# Designing an antibody Fv against a Mycoplasma haemofelis HsdS domain protein

The target is the type I restriction enzyme specificity HsdS domain protein from Mycoplasma haemofelis.

Target sequence: MSFSKETQDVRYLKFGDVCKIRSGTRFYPQFQTNSGFPIVRVKNIRDGQITTEGLSYCDPKNHNSAIIRQGDIVMARAGRTGVVGINLTGREFFFNENVFKLVPNRRFVTSRYLYLFLSRHQDIKTKLKG

Starting Fv sequence: VH: QVQLQQSRAELARPGASVKMSCKASGYTFTNYAMQWVKQRPGQALEWIGYISPLIGFTKNNQKFKDKATLTADKSSSTAYMQLSSLTSDDSAVYYCARIGAFTDYWGQGTTLTVSS VL: DIVLTQSPAILSVTPGDSVSLSCRASQSVEAALHWYQQRSHESPRLLITYATLRASGIPSRFSGNGSGTDFTLNINSVETEDFGMYFCQQDFSTPWTFGGGTKLEIK

Here is the predicted structure of the unmutated complex.
């Protein structure tokens, strides 16, 4: 999908040209702690957003993944496969192997547009609109 | 280098409004939330809220719901806070801050003095 | 709102002393408790994030522990540059809140 100054230009692109996928790092239960850096798992993706109750935690030395930043879009890889959420929590997280981070190609799309597009395959009751 | 440059000190009368700015440089403005914090002399810090510049999403402390309005201009990488219906209780230093994993960046603060 | 109570309000110490600062939350914040330093006339600076993790560039004499409701910031062998205000902050639940602070002062 392409956006240009000329509203009549339409281009067709593969999904991989529009966004890339970052997989999370495997989270081993023996490294779970009561403190340390938080890890988003599939259960923390609810209602189109990331929720922060009951996060997993670890010493970052034992679980080093890419970071979910504000406005990033994640998607469940396993369990509730395909469920998406946007990070509007004001916080940052690691994520485990069952969660994908979607990295939009900013030449073509914004994170907001990508989130809205993907959410059409999900419950339309998501609160991202407002 | 990441920098948050806040606007100059403000002097205002009760009942007026002021709009403070926080200009970000050295990073991708839309990748991080920007928070605002109030500090009265000798008192604790108070969280006002944050804004996500990417989509304009805000989360405000209810205490400041009718006092502070947070906005952002992506084209200038600038966050704004407008304070309305000023009283002497609004006299404070106001900070903007970008909080990330393991690092933080704070503006230098904007001092607001509200006097009759 | 989650209330963070810091104690003591003032710590008077000599450089080289080791100190512990307390922060107690009115309800569990899990690990979402962060420590800041604010020197006189300066902006706050992040020292410890998520109760135990030192922020980038923070000397190893600073350490934190705790989870849930009880948290401690430790400063091993206080240096002259460490005097100032220390406060805790939670971002578990909005509104995010700060403790009242502990002033670390010489003598």
């Amino acid at each position: 999908m392409s956006f240009s100054k000329e509203t009549q230009d339409v281009r067709y692109l593969k999904f991989g040209d529009v966004c890339k996928i970052r997989s999370g790092t495997r989270f081993y239960p023996q490294f779970q702690t009561n403190s340390g850096f938080p890890i988003v798992r599939v259960k923390n993706i609810r209602d189109g957003q990331i929720t922060t109750e009951g996060l997993s935690y670890c010493d970052p030395k034992n679980h080093n993944s890419a970071i979910i930043r504000q406005g990033d879009i994640v998607m469940a890889r396993a369990g509730r496969t395909g469920v998406v959420g946007i990070n509007l929590t004001g916080r940052e997280f690691f994520f485990n192997e069952n969660v994908f981070k979607l990295v939009p190609n900013r030449r073509f799309v914004t994170s907001r547009y990508l989130y809205l597009f993907l959410s059409r395959h999900q419950d339309i009751k998501t609160k991202l609109k407002g | 280098q990441v920098q948050l440059q806040q606007s100059r000190a403000e002097l205002a009368r009760p009942g007026a409004s002021v709009k403070m700015s926080c200009k970000a440089s050295g990073y991708t403005f839309t990748n991080y939330a920007m928070q605002w914090v109030k500090q009265r002399p000798g008192q604790a810090l108070e969280w006002i809220g944050y804004i996500s510049p990417l989509i304009g999403f805000t989360k405000n402390n209810q205490k400041f719901k009718d006092k502070a309005t947070l906005t952002a201009d992506k084209s200038s990488s600038t966050a704004y806070m407008q304070l309305s219906s000023l009283t002497s209780d609004d006299s404070a230093v106001y900070y903007c801050a970008r909080i990330g994993a393991f690092t933080d960046y704070w503006g230098q603060g904007t001092t607001l003095t509200v006097s009759s | 709102d989650i209330v963070l109570t810091q104690s003591p309000a003032i710590l008077s110490v000599t450089p080289g002393d080791s100190v512990s600062l307390s922060c107690r939350a009115s309800q569990s914040v899990e690990a979402a408790l962060h420590w800041y330093q604010q020197r006189s006339h300066e902006s706050p600076r992040l020292l410890i994030t998520y109760a135990t993790l030192r922020a980038s560039g923070i000397p190893s004499r600073f350490s934190g522990n705790g989870s849930g409701t009880d948290f401690t910031l430790n400063i091993n062998s206080v240096e002259t540059e460490d005097f100032g205000m220390y406060f805790c902050q939670q971002d578990f639940s909005t509104p995010w809140t700060f403790g009242g602070g502990t002033k670390l002062e010489i003598k």

All structures and binding effects described here come from computational prediction, not from experiment.

## CDR-H2 and the target's Leu88–Gly90 loop

If heavy-chain Tyr50→Ser is made (numbering runs sequentially along each chain), the Fv is predicted to bind the target worse. Tyr50, in CDR-H2, hydrogen-bonds to the backbone of target Leu88 and Thr89 and lies against Thr89 and Gly90. Serine keeps a hydroxyl but is apparently too short to deliver it, and makes no lasting contact. The starting design remains the template on which the next variant is built.

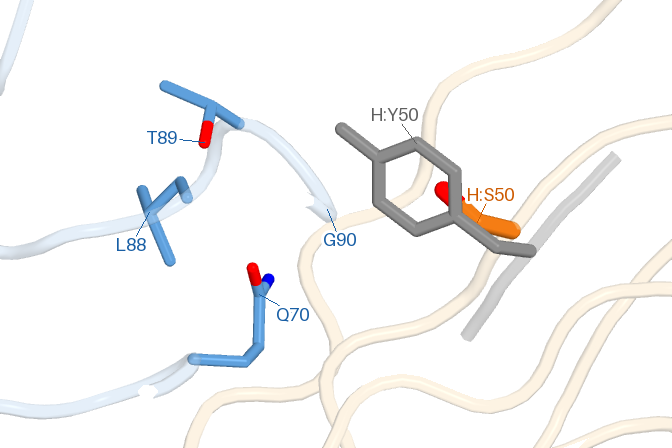
Heavy-chain Tyr50→Ser beside target Gln70, Leu88, Thr89 and Gly90, with the old side chain in gray, the new one in orange and target residues in blue. Each close-up shows one of several predicted models, with close polar atoms joined by dashes; the text follows the consensus of the predictions, so the two can differ.

For the heavy-chain Ser52→Ile variant, predicted binding improves. Ser52 touches only target Gln70, whereas isoleucine also reaches Leu88, a natural partner for a branched hydrocarbon. Nearby, heavy-chain Tyr50 gains a hydrogen bond to the backbone of target Gly90, while heavy-chain Ile55 stops packing against Leu88 and Arg112. The added nonpolar contact at position 52 plausibly outweighs that loss. This variant becomes the template.

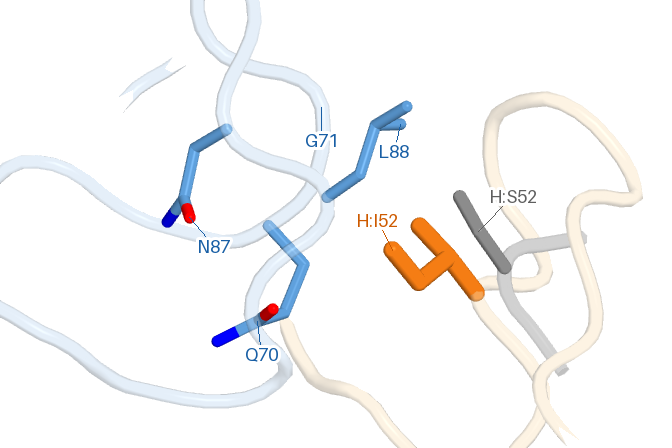
Heavy-chain Ser52→Ile with target Gln70, Gly71, Asn87 and Leu88.

## The light-chain loops CDR-L3 and CDR-L2

Light-chain Phe92→Tyr is expected to make little difference to binding. With either ring, this CDR-L3 residue hydrogen-bonds through its backbone to target Thr52 and rests against Glu53. The added hydroxyl finds no partner, and the template keeps phenylalanine.

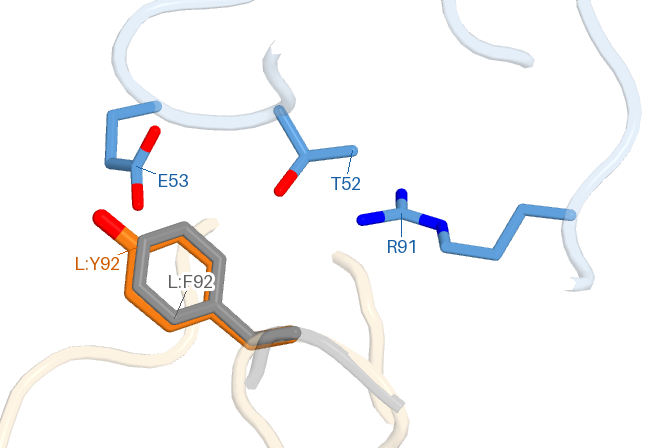
Light-chain Phe92→Tyr with target Thr52, Glu53 and Arg91.

Relative to the template, light-chain Leu53→Gly makes the Fv a poorer predicted binder. Leu53, in CDR-L2, covers a largely nonpolar patch formed by target Gly36, Phe37 and Pro60. Glycine has no side chain to do so and loses these contacts. Light-chain Tyr50 picks up a backbone-to-backbone hydrogen bond with target Gly36, but this seems too little to compensate. Leu53 stays.

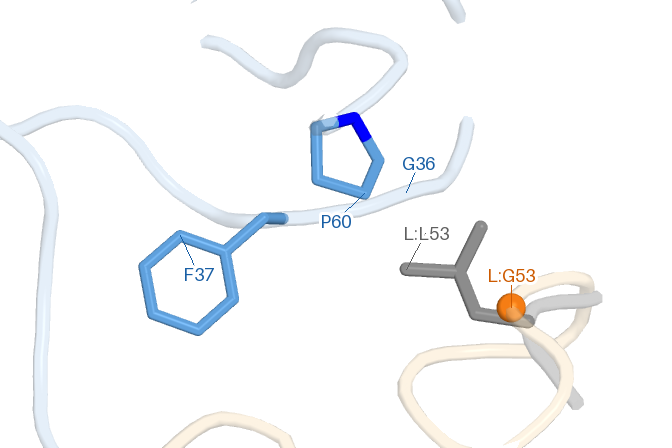
Light-chain Leu53→Gly with target Gly36, Phe37 and Pro60.

## CDR-H2 around target Gln70 and Leu88, and CDR-L3 near Glu53

With heavy-chain Tyr50→Gln, the Fv is predicted to bind far worse. In the template, the tyrosine bonds to the backbone of target Leu88, Thr89 and Gly90 and packs against the latter two. Glutamine merely grazes these residues and Gln70. Heavy-chain Leu54 also loses target Gly71, although Ile55 regains its packing against Arg112. Taken with the serine variant, this suggests that a polar group is not enough: the site seems to need a rigid ring that both packs and positions that group. Tyr50 is retained.

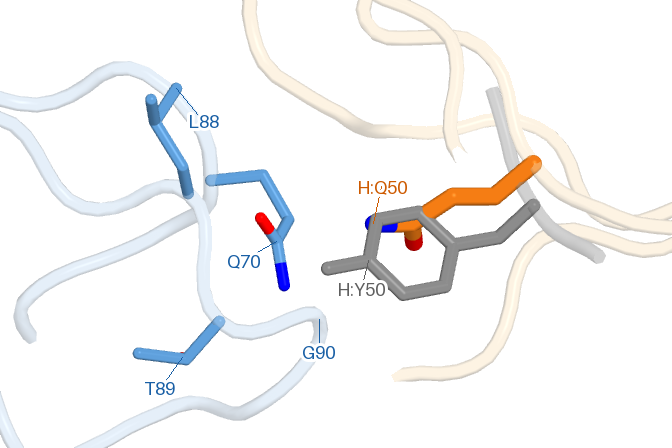
Heavy-chain Tyr50→Gln with target Gln70, Leu88, Thr89 and Gly90.

For the heavy-chain Ile52→Tyr variant, modelled binding deteriorates sharply. Tyrosine still meets target Gln70 but exchanges Leu88 for Gly71. Other contacts disappear too: the bond from heavy-chain Tyr50 to target Thr89, heavy-chain Leu54 against Gly71, and light-chain Phe92 against Glu53. The ring is probably too bulky and unsettles its surroundings. With serine apparently too small, the position seems to suit a medium-sized nonpolar residue, and the template keeps Ile52.

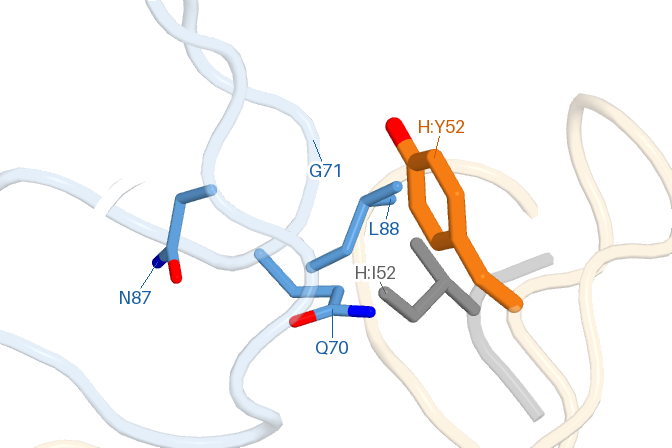
Heavy-chain Ile52→Tyr with target Gln70, Gly71, Asn87 and Leu88.

Heavy-chain Ile52→Ser together with heavy-chain Phe57→Tyr is predicted to impair binding. Position 52 keeps target Gln70 but loses Leu88, while Tyr57 lies against Leu88 as phenylalanine did. Heavy-chain Tyr50 gives up its bond to Gly90 and now packs against Leu88, and Ile55 resumes packing against Leu88 and Arg112. This largely undoes the changes seen with Ser52→Ile, so the reversion could account for the decline. The effect of Tyr57 alone is unknown, and neither substitution is kept.

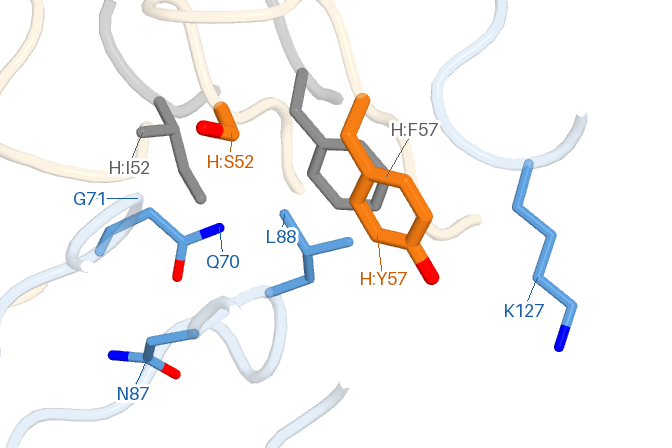
Heavy-chain Ile52→Ser and Phe57→Tyr with target Gln70, Gly71, Asn87, Leu88 and Lys127.

Compared with the template, heavy-chain Phe57→Leu gives a weaker predicted binder. Both side chains pack against target Leu88, so the contacts do not explain the difference. A broad aromatic face may simply cover that leucine better. Phe57 stays.

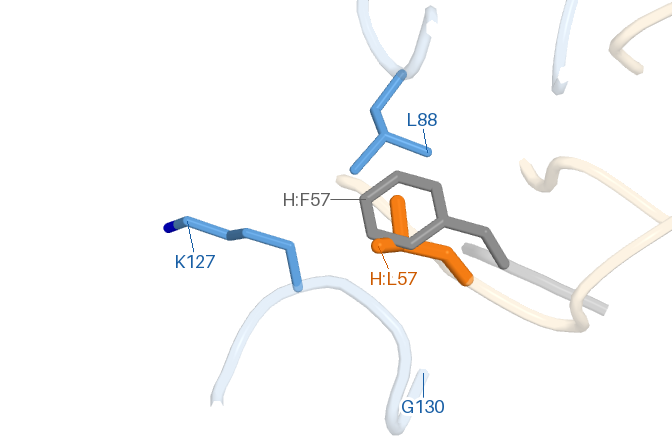
Heavy-chain Phe57→Leu with target Leu88, Lys127 and Gly130.

If light-chain Phe92→Ile is made, the Fv is expected to bind about equally well. Isoleucine loses the contact with target Glu53 but preserves the backbone hydrogen bond to Thr52. That bond is common to phenylalanine, tyrosine and isoleucine, which suggests that the main chain matters more here than the side chain. The template is unchanged.

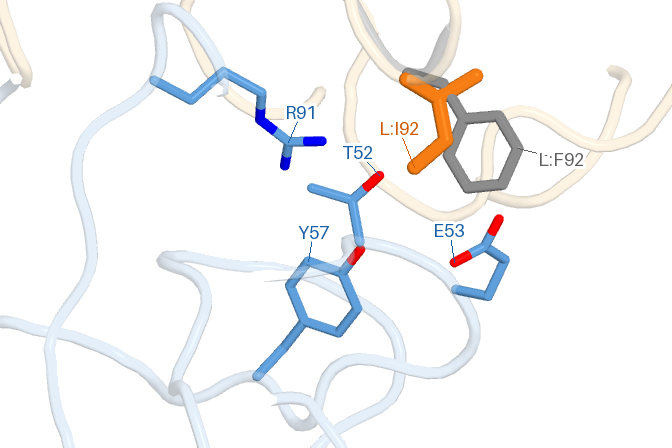
Light-chain Phe92→Ile with target Thr52, Glu53, Tyr57 and Arg91.

For the heavy-chain Leu54→Phe variant, computed binding declines. Leu54 sits against target Gly71, whose lack of a side chain allows a close approach. Phenylalanine only brushes Gly71 and Ser111, so the larger, flatter group probably cannot settle into the same spot. Leu54 is retained.

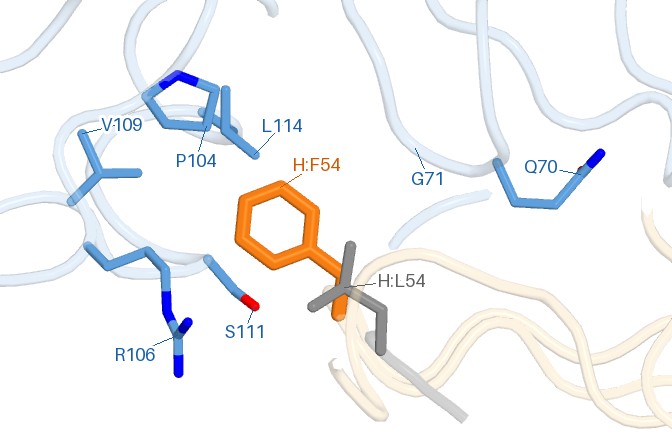
Heavy-chain Leu54→Phe with target Gln70, Gly71, Pro104, Arg106, Val109, Ser111 and Leu114.

Heavy-chain Ile55→Thr leaves predicted binding about the same. In the template, Ile55 contributes only a backbone hydrogen bond to target Arg112. Threonine lacks that bond and makes just glancing contact with Gly71, Ile86 and Leu88. The position appears to matter little with Ile52 in place, and the template keeps Ile55.

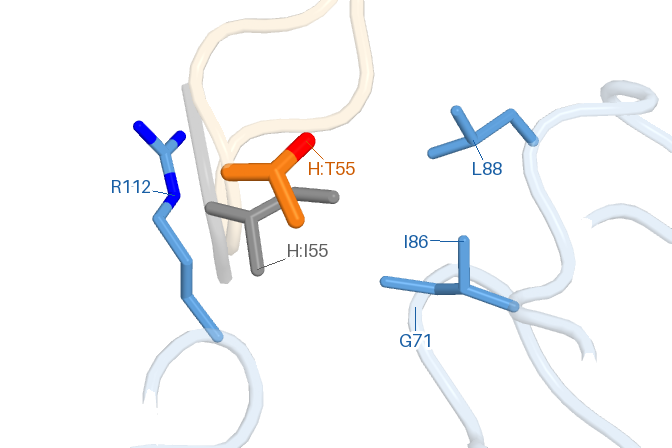
Heavy-chain Ile55→Thr with target Gly71, Ile86, Leu88 and Arg112.

## CDR-H1 near target Arg69 and Glu92

Relative to the template, heavy-chain Tyr32→Lys makes the Fv a better predicted binder. Tyr32 hydrogen-bonds to target Arg69 and packs against it. Lysine instead forms a salt bridge with target Glu92, and neighboring heavy-chain Asn31 takes over packing against Arg69. The lysine's positive charge lies close to that of Arg69, but the salt bridge and the Asn31 contact seem to outweigh any repulsion. This variant becomes the template.

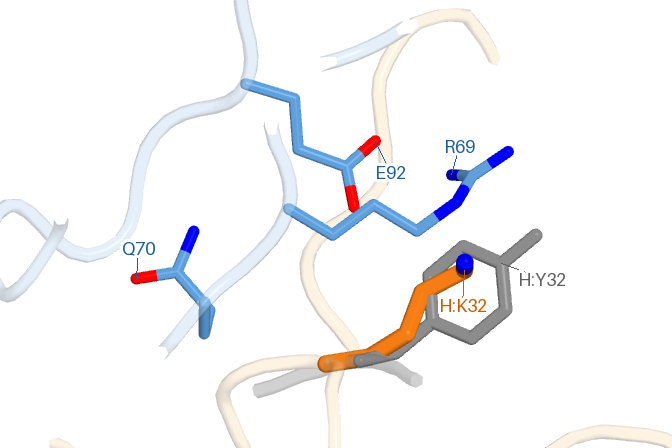
Heavy-chain Tyr32→Lys with target Arg69, Gln70 and Glu92.

## The light chain at target Ser35 and Arg91

If light-chain Ala51→Ile and light-chain Asp91→Thr are made together, the Fv is predicted to bind better. In CDR-L2, Ala51 scarcely reaches target Ser35, whereas the larger isoleucine packs against it. In CDR-L3, Thr91 still lies against target Arg91 but gives up the aspartate's salt bridge and backbone hydrogen bond. Around them, heavy-chain Ile99 gains contact with Arg91, light-chain Tyr50 meets target Tyr57, and light-chain Thr52 hydrogen-bonds to Ser35.

A closer overall fit may more than repay the lost charge pair. Neither substitution is tried alone, so the gain belongs to the pair, and both enter the template.

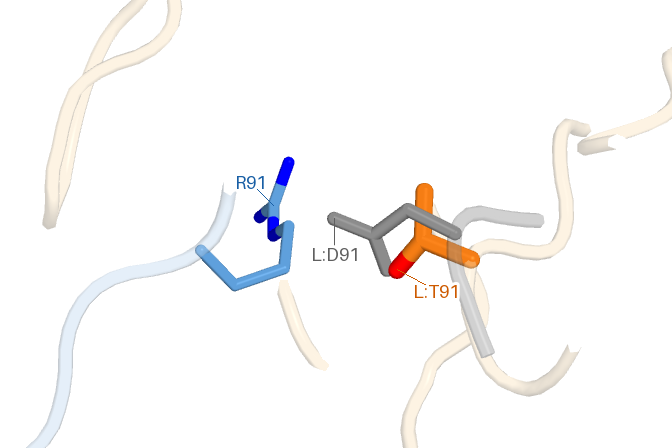
Light-chain Asp91→Thr with target Arg91.

For the variant combining light-chain Tyr50→Phe and light-chain Thr52→Ile, predicted binding deteriorates greatly. Each substitution removes a hydroxyl from CDR-L2. Phe50 keeps the backbone bond to target Gly36 and the packing along Gly36, Phe37 and Pro38, but loses the hydrogen bond to Arg91 and the contact with Tyr57. Ile52 still touches target Ser35 but cannot hydrogen-bond to it through its side chain. Heavy-chain Ile99 also loses Arg91. The missing hydroxyls are a likely cause, though their separate shares are unknown. The template keeps both original residues.

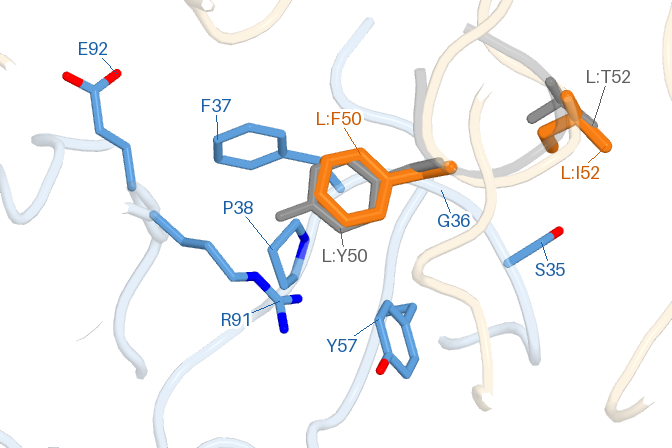
Light-chain Tyr50→Phe and Thr52→Ile with target Ser35, Gly36, Phe37, Pro38, Tyr57, Arg91 and Glu92.

## The resulting interface

The best design carries heavy-chain Tyr32→Lys and Ser52→Ile with light-chain Ala51→Ile and Asp91→Thr. It is predicted to bind far better than the starting Fv, and its interface is modelled with confidence.

Final Fv sequence: VH: QVQLQQSRAELARPGASVKMSCKASGYTFTNKAMQWVKQRPGQALEWIGYIIPLIGFTKNNQKFKDKATLTADKSSSTAYMQLSSLTSDDSAVYYCARIGAFTDYWGQGTTLTVSS VL: DIVLTQSPAILSVTPGDSVSLSCRASQSVEAALHWYQQRSHESPRLLITYITLRASGIPSRFSGNGSGTDFTLNINSVETEDFGMYFCQQTFSTPWTFGGGTKLEIK

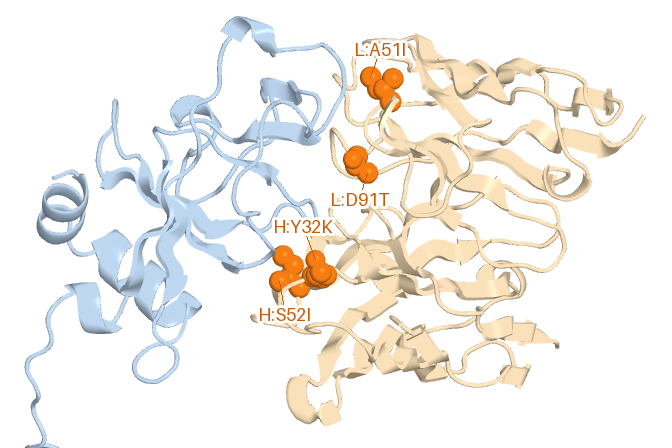
The final complex, with the target in pale blue, the Fv in pale orange and the side chains that differ from the start as orange spheres.

On the heavy chain, the predictions favor tyrosine at position 50 against the backbone of target Leu88–Gly90. Around target Gln70, Gly71 and Leu88, they favor nonpolar side chains of the appropriate size: isoleucine at 52, leucine at 54 and phenylalanine at 57. Lysine at 32 supplies a partner for target Glu92. Heavy-chain Ala101 and Phe102 also contact target Phe37, but are never varied.

On the light chain, they favor leucine at 53 over target Phe37 and Pro60, and the hydroxyl-bearing pair Tyr50 and Thr52 facing Arg91 and Ser35. Ile51 and Thr91 are favored together, so target Arg91 does not appear to require an acidic partner. Light-chain 92 and heavy-chain 55 tolerate the substitutions tried.

The predictions argue against serine or glutamine at heavy-chain 50, aromatic rings at heavy-chain 52 or 54, and leucine at heavy-chain 57. They also disfavor glycine at light-chain 53 and removing the hydroxyls at light-chain 50 and 52 together.